# Case study: a three-helix minibinder on a heavy-metal-associated domain

The target is a heavy-metal-associated domain-containing protein from a Flavobacteriales bacterium, and the binder is a minibinder of 93 residues. The structures and the effects on binding described here are all computed; none has been measured.

Target sequence: MKHLFLSLVLVGSLPALAQDDKKNASLDIHTTSVCGMCEETIESELIYEKGVKSVDLDLETSVIHVQYDPRKTDPDKVRLAVTRLGYGADGLPADPKAFADLPACCQKEGCGQPKEH

Starting design: GPIEIIKEIIEIVEEIIIIITIILQSGPSKEVIEITIEIIIILLIIVEETKDFLRREHYNLPPEEAREAMLRLNRNESQLDALLDIFKELRSQ

Co-folded model of the target and the binder:
């Protein structure tokens, strides 16, 4: 029983995995975010941007790895969505109002020093 | 509540994806292929409508559960898109 269920799940995943790579595009965005609180904000909100399929922020490199549907969005729209959250995106400055609304720990220049207050 | 309804929708979609995968492996007849294509299209509509609801309402839902639901729906969509392409190719043969 367990082996049968595992086999069914594995087989069901193979065609989707192969087709998923061909239908999604990858985008890497260099942001100014470097703390865990900034990561949580970006990952929890950017997923709702139309066309965004997955979001993973690498804290060590400050790179947002995005998978997106190129029929529904494009890299410029995704970068602008990051700036609307209050973070820099590939040299685009954060929206000033959104940046001002971030927690104080995320408002450091380059978001290099979180303040958890 | 709404988040529990969304989770139930996702679970049903995931179960139907498994059934469609089993049908694919069984060597389906032309009639089964046609019906399955229509079912996949309906599921894609349901997935997109559920995603649109989450885009509008996630601020009013538990944040971790809403995010997980969105990630599951994105995965389901990718799986259904791939299955649709496969069944359409089978139909043309």
């Amino acid at each position: 029983m367990k082996h049968l269920f595992l086999s069914l799940v594995l087989v069901g995943s193979l065609p989707a995995l192969a087709q998923d790579d061909k239908k999604n595009a990858s985008l890497d965005i260099h942001t100014t975010s470097v703390c865990g609180m900034c990561e949580e904000t970006i990952e929890s909100e950017l997923i709702y941007e139309k066309g965004v399929k997955s979001v993973d922020l690498d804290l060590e490199t400050s790179v947002i790895h995005v998978q997106y549907d190129p029929r529904k969005t494009d890299p410029d729209k995704v970068r602008l969505a990051v700036t609307r959250l209050g973070y820099g995106a590939d040299g685009l400055p954060a929206d000033p109002k959104a940046f001002a609304d971030l927690p104080a720990c995320c408002q450091k220049e380059g978001c290099g020093q979180p303040k958890e207050h | 509540g709404p988040i529990e309804i969304i989770k139930e929708i996702i679970e049903i979609v995931e179960e139907i994806i498994i059934i469609i995968t089993i049908i694919l492996q069984s060597g389906p007849s032309k009639e089964v292929i046609e019906i399955t294509i229509e079912i996949i299209i309906i599921l894609l509509i349901i997935v997109e409508e559920t995603k649109d609801f989450l885009r509008r309402e996630h601020y009013n839902l538990p944040p971790e559960e809403a995010r997980e639901a969105m990630l599951r729906l994105n995965r389901n969509e990718s799986q259904l898109d791939a299955l649709l392409d496969i069944f359409k190719e089978l139909r043309s043969q």

The site poses a mixed chemical problem. At its centre, the target's Ile47 and Tyr48 offer an apolar and aromatic surface. Around them lie basic residues, Lys23, Lys50, Lys53, Arg71 and Lys72, while acidic Glu40 and Glu45 sit on the same helix as Tyr48. A binder therefore has to cover a greasy patch and answer charges of both signs close by.

The starting design meets the site mainly with helices 2 and 3. On helix 2, Glu48 forms salt bridges with target Lys50 and Lys72, and His58 lies against Tyr48. On helix 3, Met70 and Leu71 cover the apolar patch, while Glu77, Asp81 and Asp85 pair with basic target residues.

1. The first variant carries a single mutation, p.Ser78Asp, on helix 3. Ser78 hydrogen-bonds to target Asp20. The mutation is predicted to be helpful, and it becomes part of the best design so far. Asp78 now hydrogen-bonds to target Asn24 and forms a salt bridge with Lys53, while the binder shifts somewhat on the surface. The likely gain is a negative charge placed beside a lysine.

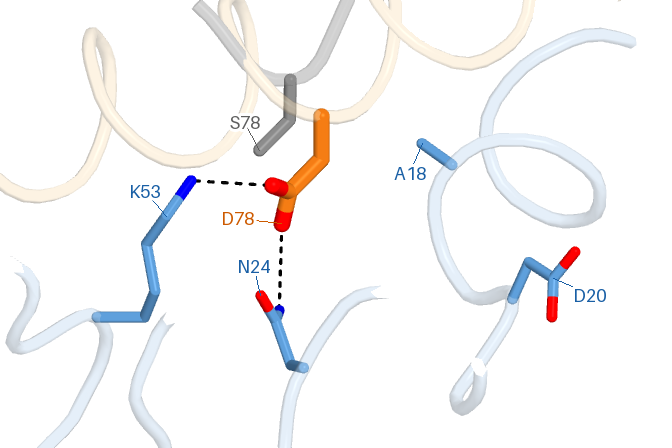
Binder p.Ser78Asp, with the old side chain gray, the new one orange, and target residues Ala18, Asp20, Asn24 and Lys53 blue. These views use one predicted model apiece and draw its polar contacts as dashes; the text goes by what most predictions agree on, which may be fewer bonds.

2. The next variant combines p.Arg55Gln on helix 2 with p.Leu71His, p.Leu83Ala and p.Asp85Glu on helix 3. The Arg55 side chain hydrogen-bonds to the backbone of target Tyr48 and lies against Tyr48 and Lys50, although its charge matches that of Lys50. Leu71 covers Ile47, Leu83 touches Leu14, and Asp85 pairs with Lys23. Together the mutations are predicted to weaken binding, so the best design so far stays unchanged. Gln55 only grazes Tyr48 and Lys50, and Ala83 loses Leu14. His71 still covers Ile47, and Glu85 keeps its salt bridge but comes near the like-charged Asp20. Lost apolar and side-chain contact probably contributes, but the four effects cannot be separated.

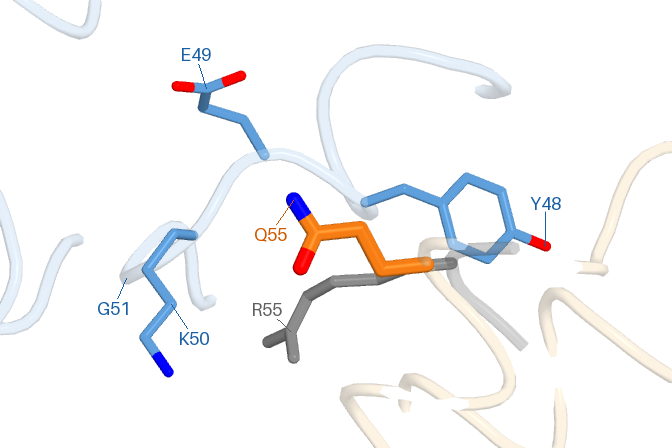
Binder p.Arg55Gln beside target residues Tyr48, Glu49, Lys50 and Gly51.

3. This variant joins p.Glu15Arg and p.Ile22Pro on helix 1 with p.His58Met on helix 2 and p.Ala66Asp on helix 3. Glu15 lies near target Leu4, and Ile22 makes no lasting contact. His58 hydrogen-bonds to Glu45 and packs against Tyr48, while the backbone of Ala66 hydrogen-bonds to Tyr48. The set is predicted to be severely harmful and is not kept. The model gives no trustworthy placement of the binder, so new contacts cannot be read. Proline is a poor fit within a helix, which may be one cause among the four changes.

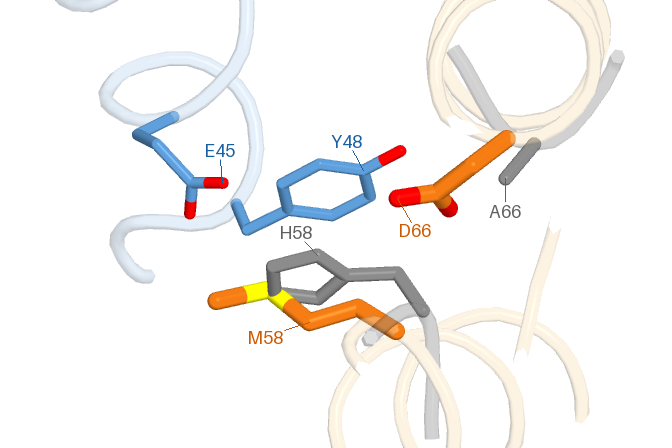
Binder p.His58Met and p.Ala66Asp near target Glu45 and Tyr48, with the variant laid onto the earlier design's pose.

4. Two acidic positions on helix 3 change here: p.Glu77Gln and p.Asp81Glu. Glu77 forms salt bridges with target Lys53 and Lys72, and Asp81 forms one with Arg71. Binding is predicted to weaken, and the previous design remains the reference. Gln77 keeps only a hydrogen bond to Lys53, whereas Glu81 retains its salt bridge with Arg71. The contacts point to the lost charge at position 77 as the likelier cause, though the pair was not tested apart.

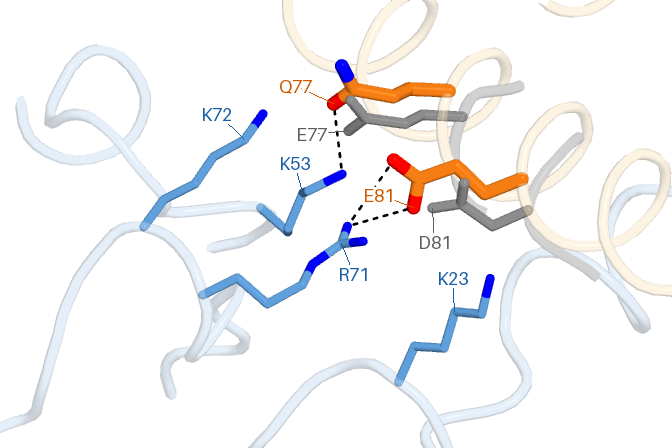
Binder p.Glu77Gln and p.Asp81Glu among target residues Lys23, Lys53, Arg71 and Lys72.

5. A lone mutation, p.His58Val, tests the middle of helix 2. His58 hydrogen-bonds to target Glu45 and packs against Tyr48. The change is predicted to weaken binding greatly, and His58 stays. Val58 still lies against Tyr48 but has no hydrogen bond to Glu45. Because nothing else is altered, the loss belongs to this position; the likely reason is that valine has no polar group to offer the glutamate.

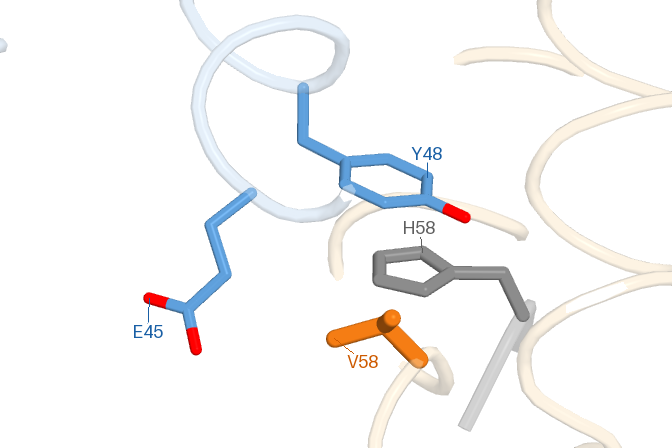
Binder p.His58Val facing target Glu45 and Tyr48.

6. Four mutations come together in this variant: p.Leu54Phe and p.Arg55Gln on helix 2, p.Glu77Ser and p.Asp85Ala on helix 3. Leu54 makes only slight contact with target Tyr48, while Arg55 reaches Tyr48 and Lys50 as before. Glu77 pairs with Lys53 and Lys72, and Asp85 with Lys23. The combination is predicted to be very harmful, and none of it is adopted. No dependable arrangement of the complex emerges. Removing two negative charges that face lysines is a plausible contributor, but the result cannot be divided among the four.

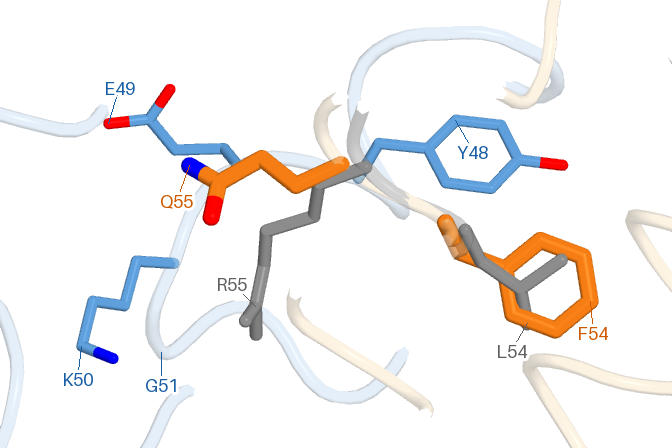
Binder p.Leu54Phe and p.Arg55Gln near target residues Tyr48, Glu49, Lys50 and Gly51, with the variant laid onto the earlier design's pose.

7. Here p.Arg55Ile on helix 2 is paired with p.Arg67Leu on helix 3. Arg55 touches target Tyr48 and Lys50 while holding a like charge near the lysine; Arg67 contributes a backbone hydrogen bond to Tyr48. The pair is predicted to strengthen binding, and both mutations enter the best design so far. Ile55 still packs against Tyr48 and Lys50, Leu67 keeps the backbone hydrogen bond, and Thr21 on helix 1 now rests against Leu14. A likely benefit is apolar contact at position 55 without a positive charge facing Lys50, though the two changes are not separated.

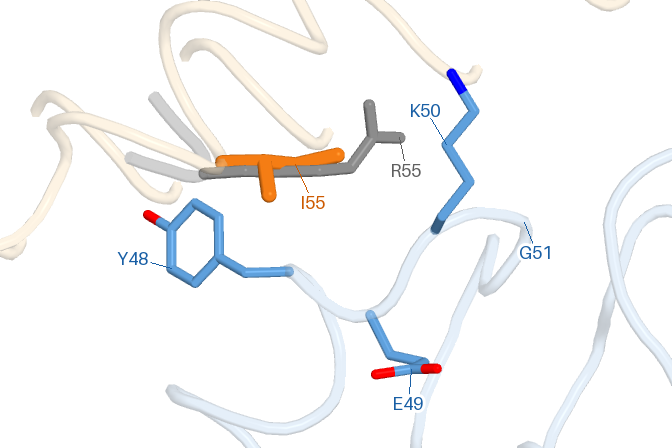
Binder p.Arg55Ile against target residues Tyr48, Glu49, Lys50 and Gly51.

8. This variant places two aromatic residues, p.Leu54Phe on helix 2 and p.Ala82Phe on helix 3. Leu54 lightly touches target Tyr48, and Ala82 has no stable partner on the target. Binding is predicted to weaken severely, so Leu54 and Ala82 are retained. The modelled complex cannot be placed with confidence. Phenylalanine is larger than either original residue, and crowding is a reasonable suspicion, but the contacts cannot confirm it.

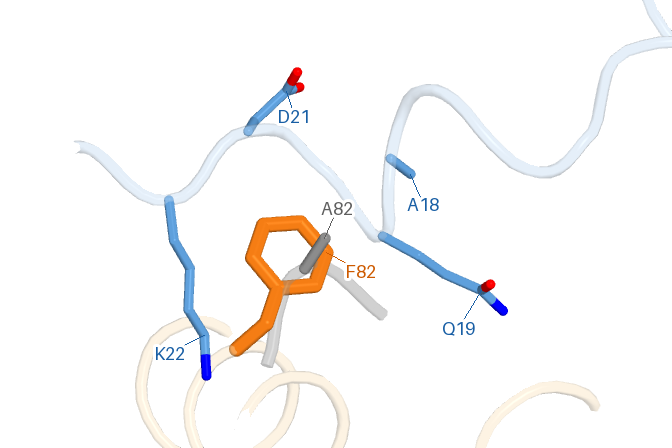
Binder p.Ala82Phe near target residues Ala18, Gln19, Asp21 and Lys22.

9. The mutations p.Tyr59Arg on helix 2 and p.Leu67Arg on helix 3 are tried together. Tyr59 scarcely reaches target Glu45, and Leu67 supplies its backbone hydrogen bond to Tyr48. The outcome is predicted to be strongly harmful, and the current best design is left as it is. With no reliable pose, the contacts do not explain the loss or show which arginine matters more.

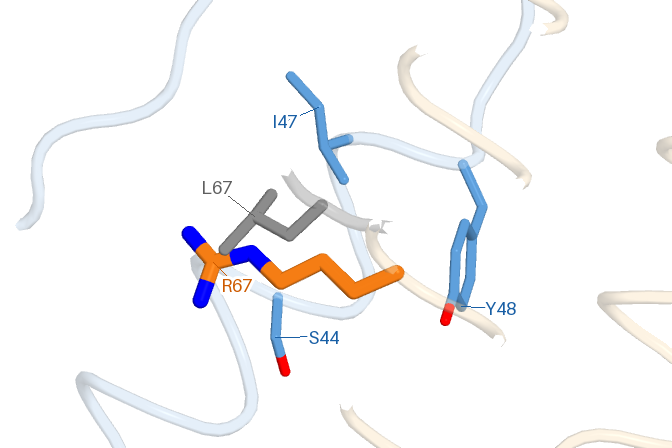
Binder p.Leu67Arg near target residues Ser44, Ile47 and Tyr48.

10. Position 59 changes again, now as p.Tyr59Lys, alongside p.Leu71Gln on helix 3. Tyr59 has its marginal contact with target Glu45, and Leu71 covers Ile47. The variant is predicted to be harmless, with binding about the same; it brings no gain and is not carried on. Lys59 remains at the margin of Glu45, while Gln71 has no lasting contact and the binder shifts. The contacts do not show what makes up for the lost touch on Ile47.

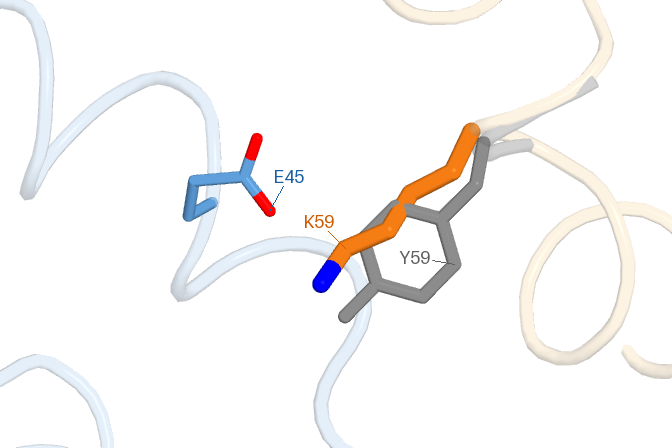
Binder p.Tyr59Lys beside target Glu45, with the old binder laid onto the new pose.

11. Two glycines are introduced, p.Asp52Gly on helix 2 and p.Ala82Gly on helix 3. Asp52 forms a salt bridge with target Lys50; Ala82 has no steady contact. This variant is predicted to be highly harmful, and both original residues stay. Its pose is too uncertain for contacts to be assigned. Glycine cannot supply the charge that Asp52 offers Lys50, and it also loosens helices, so either change may contribute.

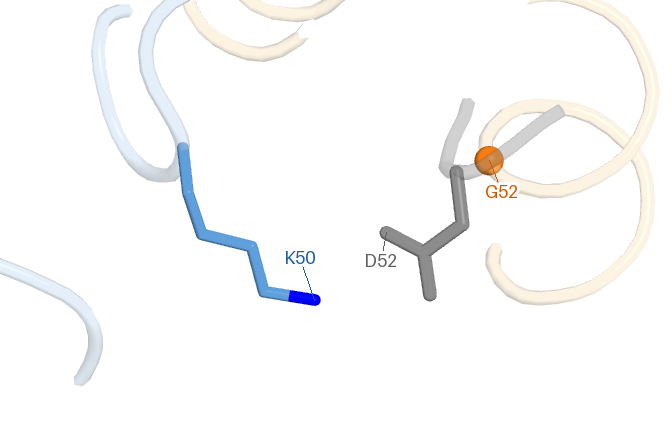
Binder p.Asp52Gly near target Lys50, with the variant laid onto the earlier design's pose.

12. This variant brings p.Glu15Gln and p.Ser26Thr on helix 1 together with p.Pro63Arg and p.Met70Ile on helix 3. Glu15, Ser26 and Pro63 have no lasting contact with the target, and Met70 packs against Tyr48. The set is predicted to be helpful, and all four mutations join the best design so far. Arg63 forms a salt bridge with target Glu40 and a hydrogen bond to Ser44, and Ile70 covers both Ile47 and Tyr48. Gln15 and Thr26 remain without steady contacts. The new charge pairing at position 63 is a likely contributor, although the four changes are untested singly.

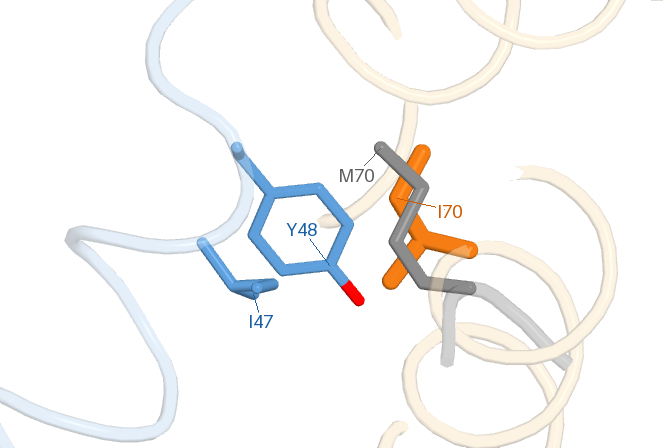
Binder p.Met70Ile against target Ile47 and Tyr48.

13. A single mutation, p.Asp85Tyr, alters the last acidic contact of helix 3. Asp85 forms a salt bridge with target Lys23. Binding is predicted to weaken greatly, and Asp85 is kept. The binder no longer has a trustworthy placement. As the only change, Tyr85 accounts for the loss; it probably suffers from having no negative charge to set against the lysine.

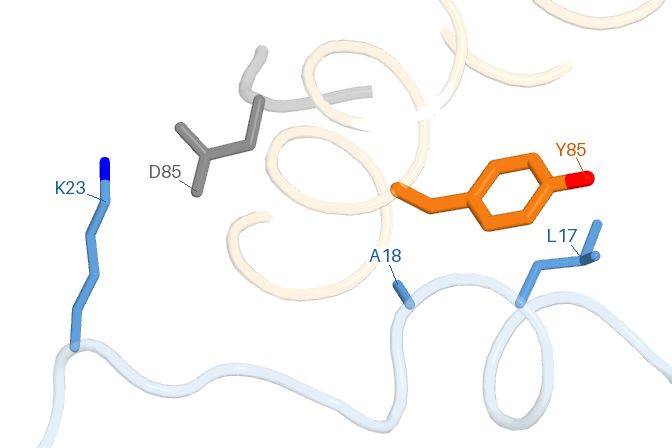
Binder p.Asp85Tyr near target residues Leu17, Ala18 and Lys23, with the variant laid onto the earlier design's pose.

14. On helix 3, p.Leu71Ala is combined with p.Ala82Lys. Leu71 packs against target Ile47, and Ala82 slightly touches Ala18. The pair is predicted to be severely harmful and is set aside. Ala71 loses its target contact, and Lys82 lies against Lys23. The binder moves, giving up the backbone hydrogen bond from Ala66 to Tyr48 and the Asn74 side-chain hydrogen bond to the backbone of Lys53, despite new contacts from Arg63 and Leu67. Placing one lysine against another is a likely penalty, but its share is unknown.

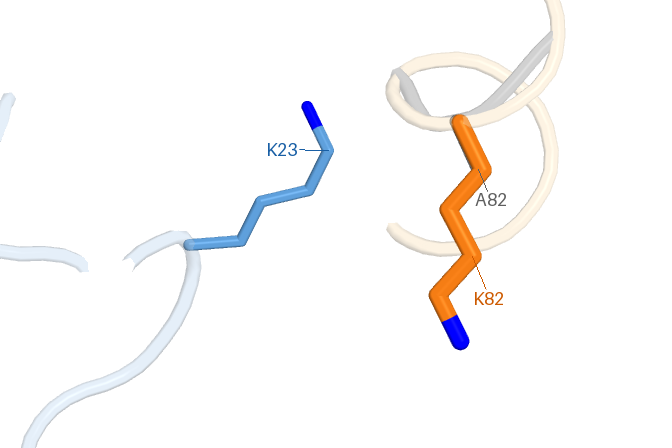
Binder p.Ala82Lys near target Lys23, with the old binder laid onto the new pose.

15. Four contact positions change at once: p.Glu48Gln and p.Ile55Leu on helix 2, p.Arg63His and p.Glu77Asp on helix 3. Glu48 pairs with target Lys50 and Lys72, Ile55 packs against Tyr48 and Lys50, Arg63 binds Glu40 and Ser44, and Glu77 pairs with Lys53 and Lys72. Together they are predicted to weaken binding markedly, so the best design so far holds. Gln48 keeps one hydrogen bond, to Lys72; Leu55 packs against Tyr48 and Glu49; His63 has only faint contact. Asp77 preserves both salt bridges. Elsewhere, Asp52 loses Lys50 and Asp78 loses Asn24. Fewer charge pairings probably account for part of the drop, with no single mutation identified.

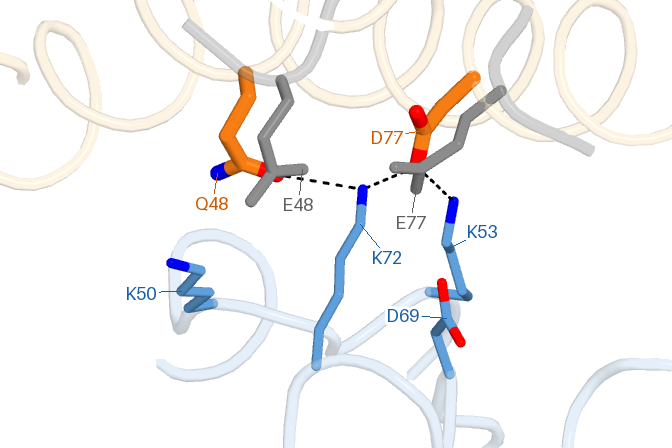
Binder p.Glu48Gln and p.Glu77Asp among target residues Lys50, Lys53, Asp69 and Lys72.

16. The mutation p.Leu67Arg returns, this time with p.Ile86Ala, also on helix 3. Leu67 gives a backbone hydrogen bond to target Tyr48, and Ile86 lightly meets Leu17. The variant is predicted to be very harmful and is not taken up. Arg67 keeps the backbone hydrogen bond and packs against Ser44, while Ala86 loses Leu17. Binder Glu64 also comes near the like-charged Glu40. These modest changes do not fully explain so large a loss.

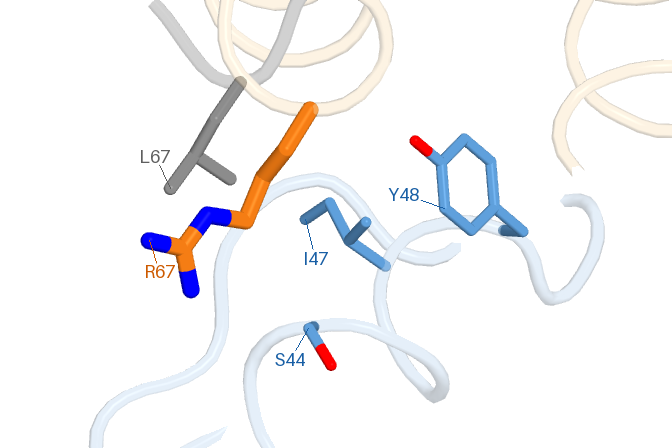
Binder p.Leu67Arg near target residues Ser44, Ile47 and Tyr48.

17. The last pair on helix 3 is p.Leu67Ser with p.Ile70Leu. Leu67 contributes its backbone hydrogen bond to target Tyr48, and Ile70 packs against Ile47 and Tyr48. Binding is predicted to weaken severely, and neither mutation is kept. Both positions retain those contacts, but the binder shifts: Glu48 and Asp52 lose their salt bridges with Lys50, and Ala66 loses its backbone hydrogen bond to Tyr48. The lost charge pairs plausibly explain much of the fall, but not which mutation sets off the shift.

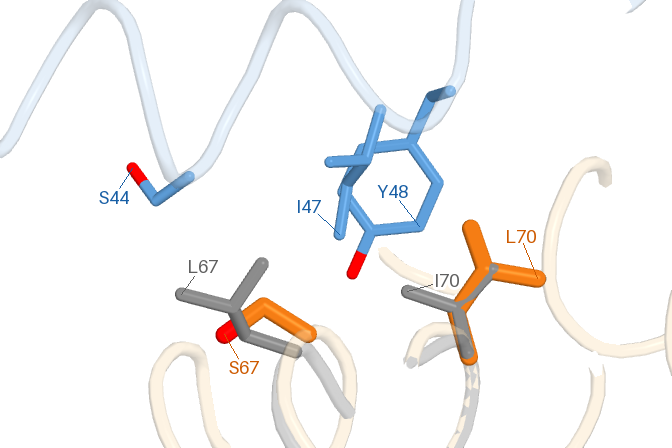
Binder p.Leu67Ser and p.Ile70Leu near target residues Ser44, Ile47 and Tyr48, with the old binder laid onto the new pose.

The best design overall is the one reached with variant 12. It differs from the starting design by p.Ser78Asp, p.Arg55Ile, p.Arg67Leu, p.Glu15Gln, p.Ser26Thr, p.Pro63Arg and p.Met70Ile, and it is predicted to bind far better.

Final design: GPIEIIKEIIEIVEQIIIIITIILQTGPSKEVIEITIEIIIILLIIVEETKDFLIREHYNLPREEALEAILRLNRNEDQLDALLDIFKELRSQ

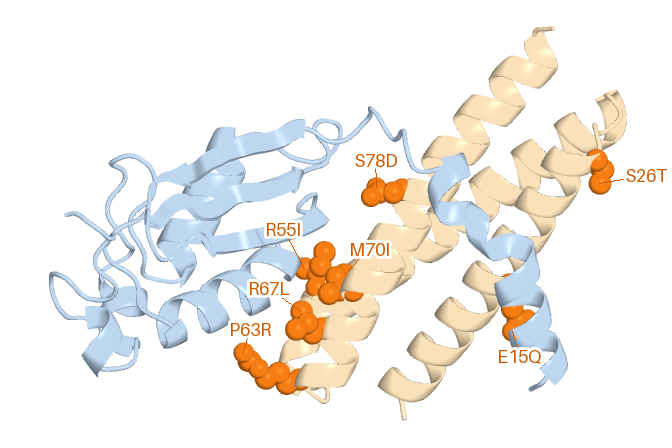
The whole final complex, with the target pale blue, the binder pale orange, and the side chains that differ from the start shown as orange spheres.

**What this target wants from a binder**

The predictions favor a binder that covers target Ile47 and Tyr48 with apolar side chains and surrounds them with well-placed charges. Isoleucine at positions 55 and 70 suits the patch, though each arrived with other changes. Leucine at 67 also appears in the best design, and both replacements tried there, arginine and serine, come in losing combinations. Position 71 is less clear: leucine touches Ile47, yet glutamine is tolerated in one pairing.

The clearest single-position lessons concern three residues. His58, which both packs on Tyr48 and hydrogen-bonds to Glu45, is not replaceable by valine. Asp85, facing Lys23, is not replaceable by tyrosine. Aspartate at 78, near Lys53, is favored over serine.

Acidic residues at 48, 52, 77 and 81 also match the target's lysines and Arg71, though their mutations were tested only in combinations. Arginine at 63 suits the acidic Glu40, with the same reservation. The predictions advise against removing negative charge opposite the basic residues, placing lysine near Lys23, or trading His58 for a purely apolar side chain. They also give reason for caution at Ala82, where phenylalanine, glycine and lysine each appear in a strongly harmful pair.